# Designing a nanobody against a YbhB/YbcL family protein

The target is a Raf kinase inhibitor-like protein of the YbhB/YbcL family. The site considered here consists mostly of loops. All structures and binding outcomes described below come from computation, not measurement.

Target sequence: MRRLVLVSAGLLSVLVAQGAEMDLNSQAFRPGGMIPAKYTCDGADISPPLTLPDPPAGTKSFALIMDDPDAPVGTWVHWVIWNIPATTRALEENIPKTASLPNGARQGTNDFKRIGYGGPCPPSGTHRYFFKLYALDTTLNLPPETTKSVLEDTMRGHILVQADLIGKYTR

Starting nanobody: QVQLQESGGGLVQPGGSLRLSCAASGSTSDIFLRGWYRQAPGKQRELVAAISSEGGTYYADSVKGRFTISRDNAKNTVYLQMNSLKPEDTAVYYCTAFDRRDRKLYWGQGTQVTVSS

A model of the two together, with the target as the first chain:
């Protein structure tokens, strides 16, 4: 006579909390690819189109910093923008070079001493250009003179997630 | 418009020294970066050294420890001190100025540096 042993397997539910992931993309170039001359000092010098991801829950706004760590005398800041509405899924090309945008976003001062986007302009060789997107749990009250360092200091403690898109340009 | 005038090139033996000078004139108030490029025969121009209006410096790996860029703001002049010169330093040397406002890179006419025994 075989004894039936009923082994009840307890269902162990392992909840793996996955961190939010964001991808920042452009229709104008692939990640790690060459930025078309249209978006550089050799062309129209306008901002490229960007596709923004769905942000994590609790996001109140996006900020974006574009910079070049390969510049001859240190990191060169090309674009500072904040208070992009959390519902935004695209930045169209040619964002106006003004301190205030119609969607409520604000732009600061780049290292060309101008408001808004300044395109790649490496003195020579191939440089990497980092488009750094931040999902923030707040909006920020900052003046139009805001630089990268001021934006970074003010964002500290408010960043939910960051996404980077890297483009390259050669002169 | 920015005008750049180079001087100090010439012929020198290996191990010797030269000092290049570059005087700037014209509308210089927005010049952020002053620099030196070189172009050897059959090669692309390369950035050799640069100095910013804030004093930051850059040197190509091939010249680090041998070349020193400096500036004299009163004379609106930058210098390239080139020590321990090698035959591979033979090139036309161009001074440059980058205007951060108009985003133009201005060029001198070039000065020949020849390092040979």
């Amino acid at each position: 006579m075989r004894r039936l042993v009923l082994v009840s397997a307890g269902l162990l539910s392992v909840l793996v909390a996955q961190g939010a992931e964001m991808d920042l993309n452009s229709q104008a170039f692939r990640p790690g690819g060459m930025i078309p001359a249209k978006y550089t000092c050799d062309g129209a010098d306008i901002s490229p189109p960007l596709t923004l991801p769905d942000p994590p829950a609790g996001t109140k706004s996006f900020a974006l910093i574009m910079d070049d760590p390969d510049a001859p005398v240190g990191t060169w800041v090309h674009w500072v923008i904040w208070n992009i509405p959390a519902t935004t899924r695209a930045l169209e090309e040619n964002i106006p070079k003004t301190a205030s945008l119609p969607n409520g976003a604000r732009q600061g001062t780049n290292d060309f001493k101008r408001i808004g986007y300044g395109g790649p302009c490496p003195p020579s060789g191939t440089h990497r250009y980092f488009f750094k997107l931040y999902a923030l749990d707040t909006t920020l009250n900052l003046p139009p003179e805001t630089t990268k360092s001021v934006l970074e200091d003010t964002m500290r403690g408010h960043i939910l997630v960051q996404a980077d898109l890297i483009g390259k340009y050669t002169r | 418009q920015v005008q750049l005038q180079e001087s100090g090139g010439g012929l020198v033996q290996p191990g010797g020294s030269l000092r290049l000078s570059c005087a700037a004139s014209g509308s210089t108030s927005d010049i952020f970066l002053r620099g030196w490029y070189r172009q050897a025969p059959g090669k692309q121009r390369e950035l050799v050294a640069a100095i910013s209006s804030e004093g930051g410096t850059y040197y190509a790996d091939s010249v680090k420890g041998r070349f020193t860029i400096s500036r004299d703001n009163a004379k609106n002049t930058v210098y390239l001190q080139m020590n321990s010169l090698k035959p591979e330093d033979t090139a036309v040397y161009y001074c440059t100025a980058f205007d951060r406002r108009d985003r133009k890179l201005y060029w001198g006419q070039g000065t020949q540096v020849t390092v040979s025994s």

Residues are numbered sequentially along each chain, not by an antibody scheme. The target offers nonpolar surface at Pro72, Val73, Trp76, Phe112 and Cys121 through Pro123, along with charges at Asp45, Asp111 and Lys113.

In the starting nanobody, the binding loops CDR1 and CDR2 cover target Pro72 and Val73. CDR3 reaches target Trp76, Phe112 and their charged neighbors. Each round mutates the best design so far and is compared with it.

## Contacts across the binding loops

Round 1 introduces F32V/S52N/Y58L/R100G, which ranks worse than the start. Originally, binder Phe32 lies against target Val73 and Trp76, Ser52 against Val73, and Tyr58 against Pro72. Binder Arg100 hydrogen-bonds to the target's Asp111 backbone and touches Phe112 and Lys113. The variant cannot be placed reliably, but losing aromatic rings and a long side chain plausibly strips away useful surface.

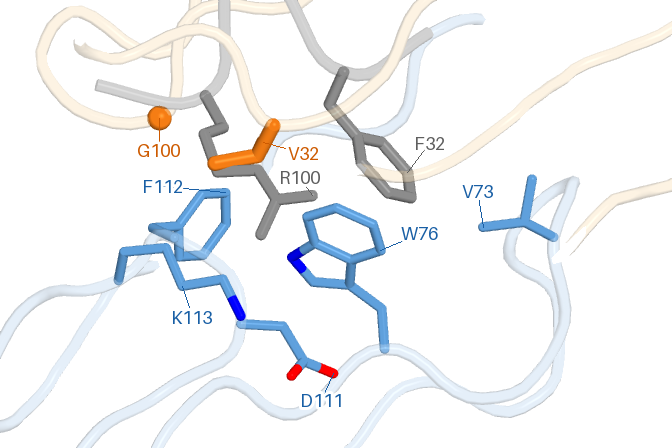
F32V and R100G near target Val73, Trp76 and Phe112, with old side chains gray, new ones orange and target residues blue. Throughout, dashed lines are the polar contacts of just the one model drawn; the description keeps to bonds found in a majority of the models.

In round 2, F32Y/G56N/R100Y/R103N is predicted to be harmful. It adds polar groups at binder positions 32 and 56, near target Val73. It also replaces binder Arg100 and Arg103, the latter a salt-bridge partner of target Asp45. With no dependable model of the complex, no single mutation can be blamed.

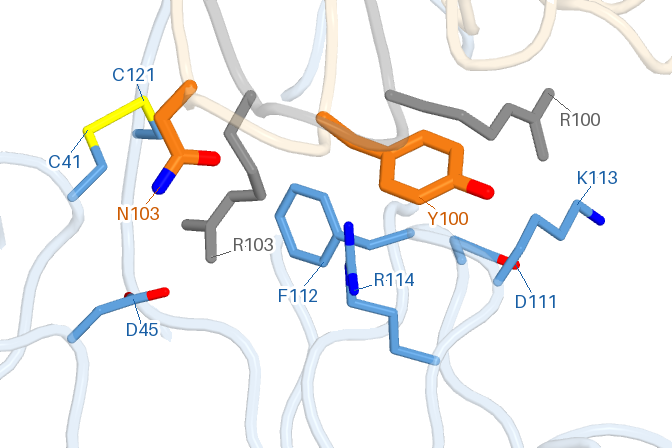
R103N and R100Y beside target Asp45, Asp111, Phe112 and Lys113.

Round 3 tests L33Y/T57R, and the variant is predicted to bind worse. Binder Leu33 rests on target Pro72 and Val73, while binder Thr57 only grazes Val73. Larger side chains may fit poorly here, though their placement is uncertain. The start remains the best design so far.

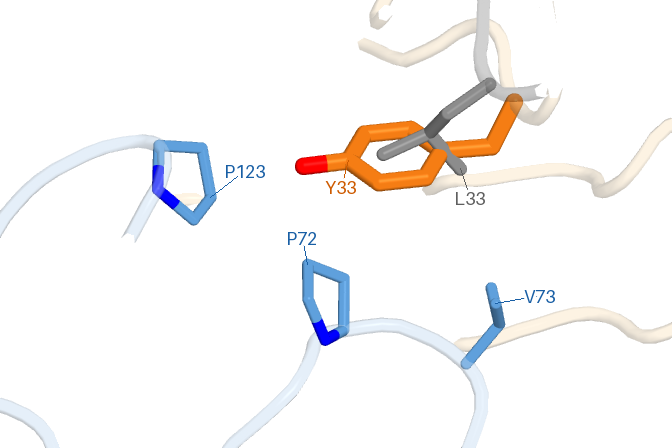
L33Y with target Pro72, Val73 and Pro123.

## CDR3 and the surface around target Cys121

Round 4 brings E54D/G56R/R103M/L105W, which ranks far better and becomes the best design so far. Binder Met103 gives up arginine's salt bridge but lies against target Cys41, Asp45, Phe112, Gly119 and Cys121. A flexible, uncharged chain seems to suit this largely nonpolar patch. Where binder Leu105 merely brushes target Pro123, Trp105 covers Pro122 and Pro123 and hydrogen-bonds to the Cys121 backbone. Its indole offers both a flat face for proline rings and an NH donor. Binder Asp54 and Arg56 make no consistent contact in this model.

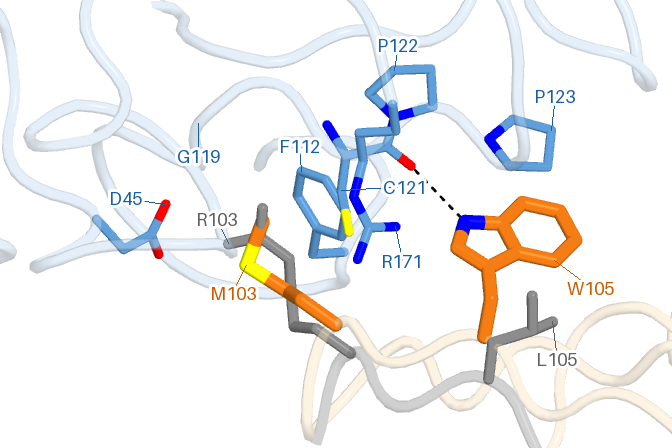
R103M and L105W among target Asp45, Phe112, Cys121, Pro122 and Pro123.

Round 5 applies M103R/W105L and ranks far worse. Restoring the original CDR3 removes the side chains that meet target Cys121, and no convincing binding orientation emerges. Because binder Asp54 and Arg56 remain, the comparison ties the previous gain to the Met103 and Trp105 pair, without separating the two.

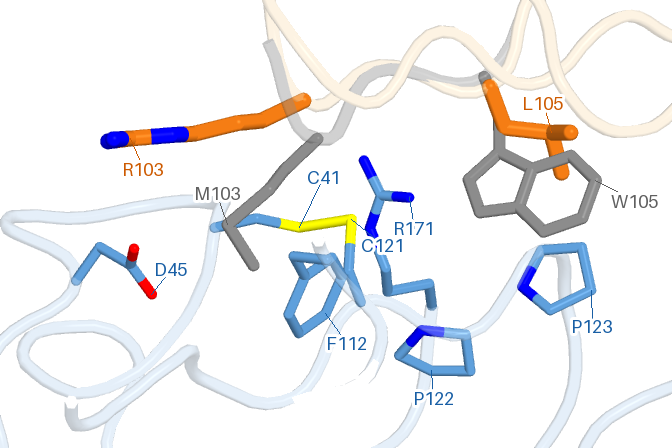
M103R and W105L, overlaid on the earlier design's pose, near target Asp45, Cys121 and Pro123.

## The nonpolar side chains of the target loops

The round 6 pair, L33S/Y58H, is predicted to be very damaging. Binder Ser33 scarcely reaches target Val73, whereas leucine covers both Pro72 and Val73. Binder His58 keeps tyrosine's contact with Val73 and adds Pro72, while binder Met103 loses target Cys41 and Asp45. Reduced nonpolar bulk at position 33 is a likely cause, although it is not tested alone.

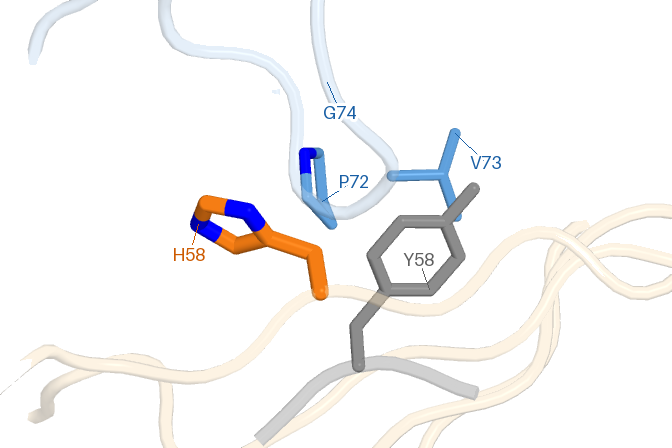
Y58H beside target Pro72, Val73 and Gly74.

With M103V/W105M in round 7, the nanobody is predicted to bind much worse. Its new contacts cannot be assigned. Valine lacks methionine's reach toward target Cys41 and Cys121, and methionine at binder position 105 has neither tryptophan's ring nor its NH. Hydrophobicity alone therefore appears insufficient.

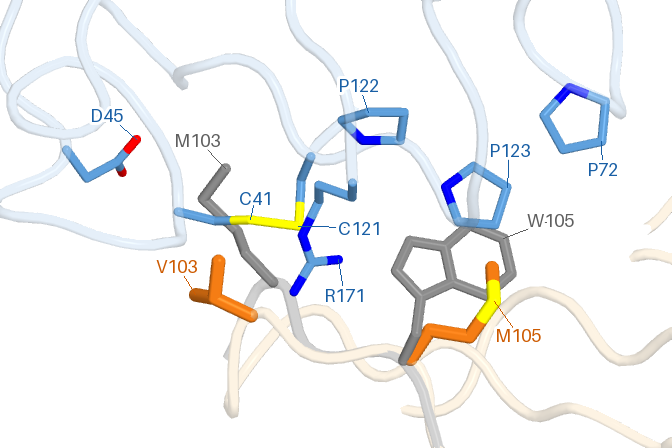
M103V and W105M, overlaid on the earlier design's pose, near target Cys41, Cys121 and Pro122.

Round 8 makes L33E/F98M, which ranks far worse and yields no trustworthy complex. Binder Leu33 normally meets target Pro72 and Val73, and binder Phe98 meets target Phe112. A carboxylate is costly to bury against nonpolar groups, which may explain the result, though the lost ring could also contribute.

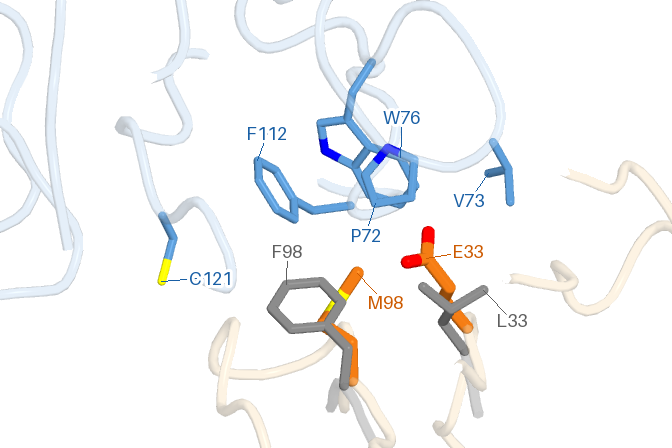
L33E and F98M with target Pro72, Val73, Trp76 and Phe112.

In round 9, L33I/R100I is predicted to be advantageous, and both mutations are carried forward. Binder Ile33 keeps target Val73 and trades Pro72 for Trp76. Binder Ile100 retains target Phe112 and Lys113, also reaches Trp76, and no longer holds a positive charge beside that lysine. Better coverage of the tryptophan and relief of repulsion are both reasonable explanations. Elsewhere, binder Ala50 comes into contact with target Pro72.

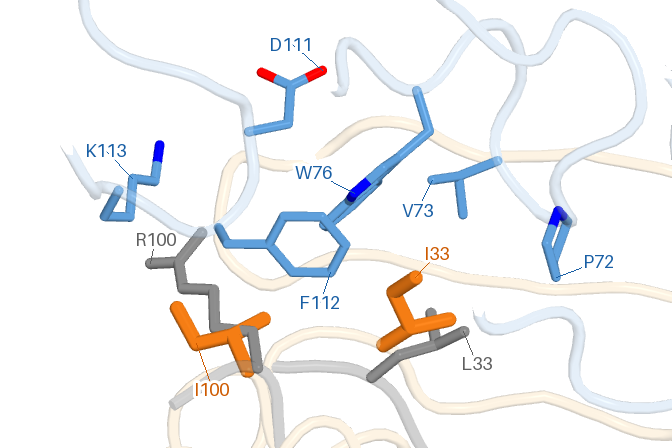
R100I and L33I around target Val73, Trp76, Phe112 and Lys113.

## The CDR2 edge and the target Phe112 patch

Round 10 tests A50F alone, and it is predicted to be very harmful. The methyl group of binder Ala50 already touches target Pro72, so a phenyl ring probably has too little room. The variant's orientation is too uncertain to confirm a clash.

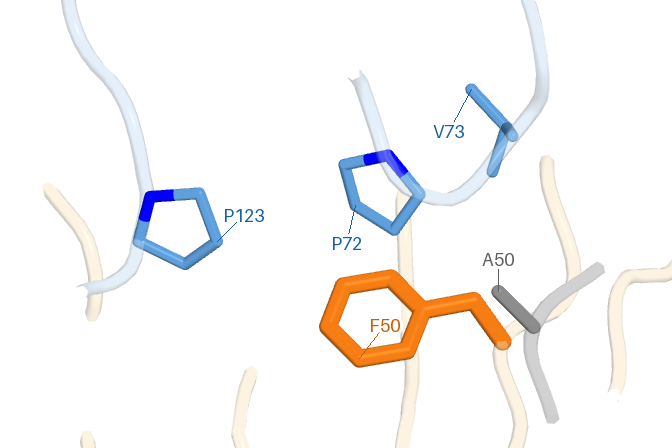
A50F near target Pro72, Val73 and Pro123.

R56L, in round 11, is predicted to be tolerated, ranking about the same. In the best design so far, binder Arg56 now touches target Val73 and hydrogen-bonds to the Thr75 backbone. Leucine only skims Val73, suggesting that those interactions add little net benefit. Arg56 is retained.

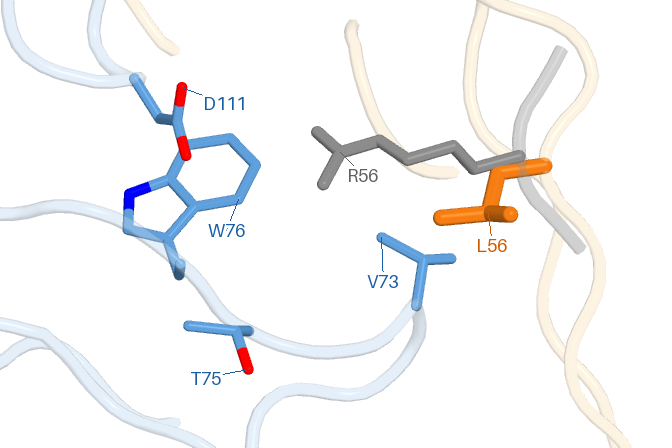
R56L beside target Val73, Thr75, Trp76 and Asp111.

Round 12 combines F98R/M103N and ranks far worse. Binder Phe98 and Met103 both adjoin target Phe112, with the methionine also reaching Cys41 and Cys121. No reliable arrangement is found for their replacements. Charged or polar groups here would probably shed water without finding adequate partners.

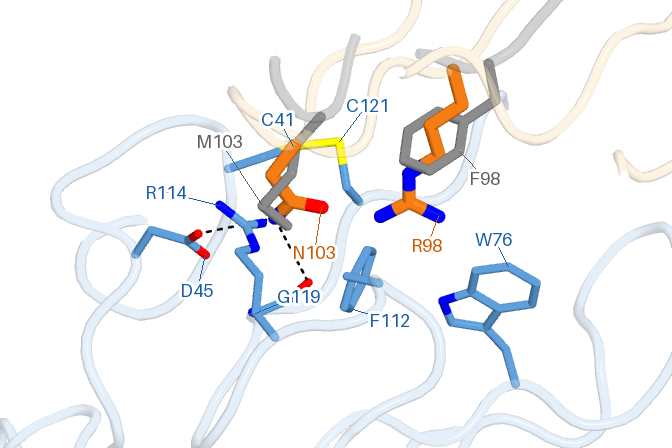
M103N and F98R among target Cys41, Asp45, Phe112 and Cys121.

Round 13 introduces Y58G, which is predicted to be helpful and is kept. Binder Tyr58 leans on target Pro72, whereas glycine makes only glancing contact with Pro72 and Val73. Meanwhile, binder Arg56 gains a salt bridge to target Asp111. The local contacts do not explain the gain, but removing the ring may let CDR2 settle more favorably.

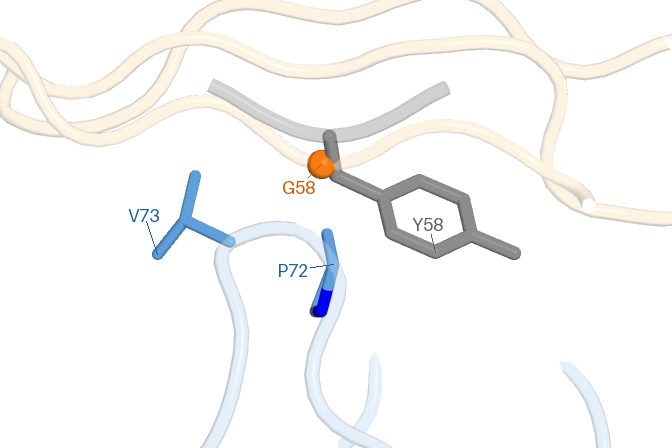
Y58G with target Pro72 and Val73.

## Around target Trp76

In round 14, I33A/I100V is predicted to bind much worse. Binder Ala33 loses isoleucine's contacts with target Val73 and Trp76. Binder Val100 loses Trp76 and Phe112, forming a backbone hydrogen bond to target Arg114 instead. Binder Phe32 also leaves Trp76, and Met103 leaves target Asp45 and Cys121. Shortening both side chains seems to uncover the tryptophan and disturb the neighboring fit.

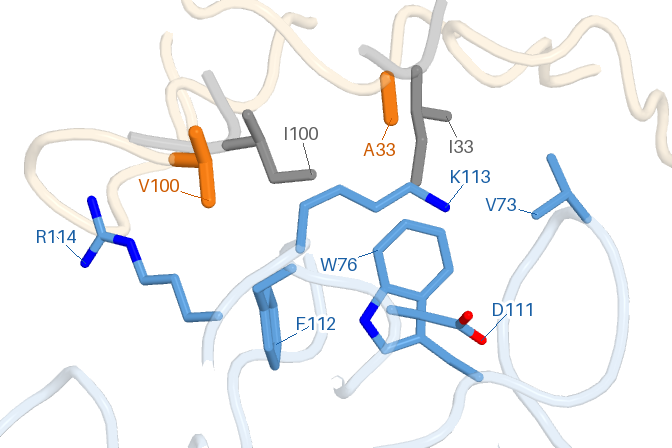
I100V and I33A near target Val73, Trp76, Phe112 and Arg114.

Round 15 makes I51S/F98L, predicted to be harmless but no improvement, so neither mutation is kept. Binder position 51 hardly meets target Val73 with either side chain. Binder Leu98 contacts target Trp76 in place of phenylalanine's contact with Phe112, so one nonpolar interaction may substitute for another.

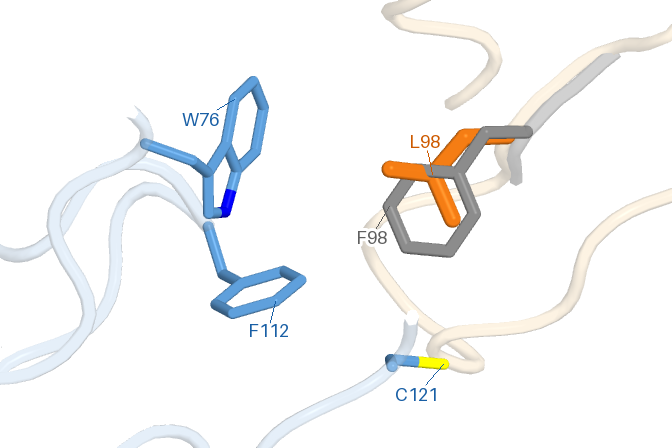
F98L with target Trp76, Phe112 and Cys121.

## The whole interface

The best design overall comes from round 13 and carries L33I/E54D/G56R/Y58G/R100I/R103M/L105W. It ranks far better than the start, and its interface is modelled with confidence.

Final nanobody: QVQLQESGGGLVQPGGSLRLSCAASGSTSDIFIRGWYRQAPGKQRELVAAISSDGRTGYADSVKGRFTISRDNAKNTVYLQMNSLKPEDTAVYYCTAFDIRDMKWYWGQGTQVTVSS

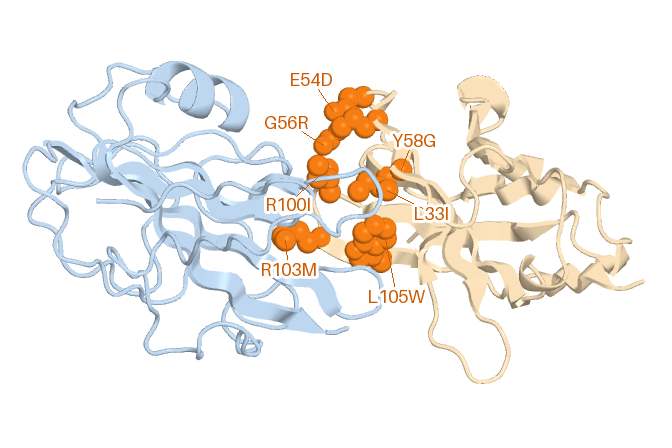
The final complex, with the target pale blue, the binder pale orange and side chains that differ from the start shown as orange spheres.

The predictions favor a mostly nonpolar binding surface with closely matched side-chain shapes. The clearest support is for binder Met103 and Trp105 together: a long, flexible chain against target Cys41, Phe112 and Cys121, and a hydrogen-bonding ring over Pro122 and Pro123. Isoleucines at binder positions 33 and 100 are favored as a pair around target Trp76, which binder Phe32 also touches. Position 98 appears to accept phenylalanine or leucine.

In CDR2, the predictions prefer alanine at 50 and glycine at 58 to the aromatic alternatives, while position 56 tolerates arginine or leucine. Judging from the combined mutations, they disfavor short or charged residues at 33, and a shorter or polar residue at 103, as well as the loss of tryptophan at 105 or the addition of charge at 98.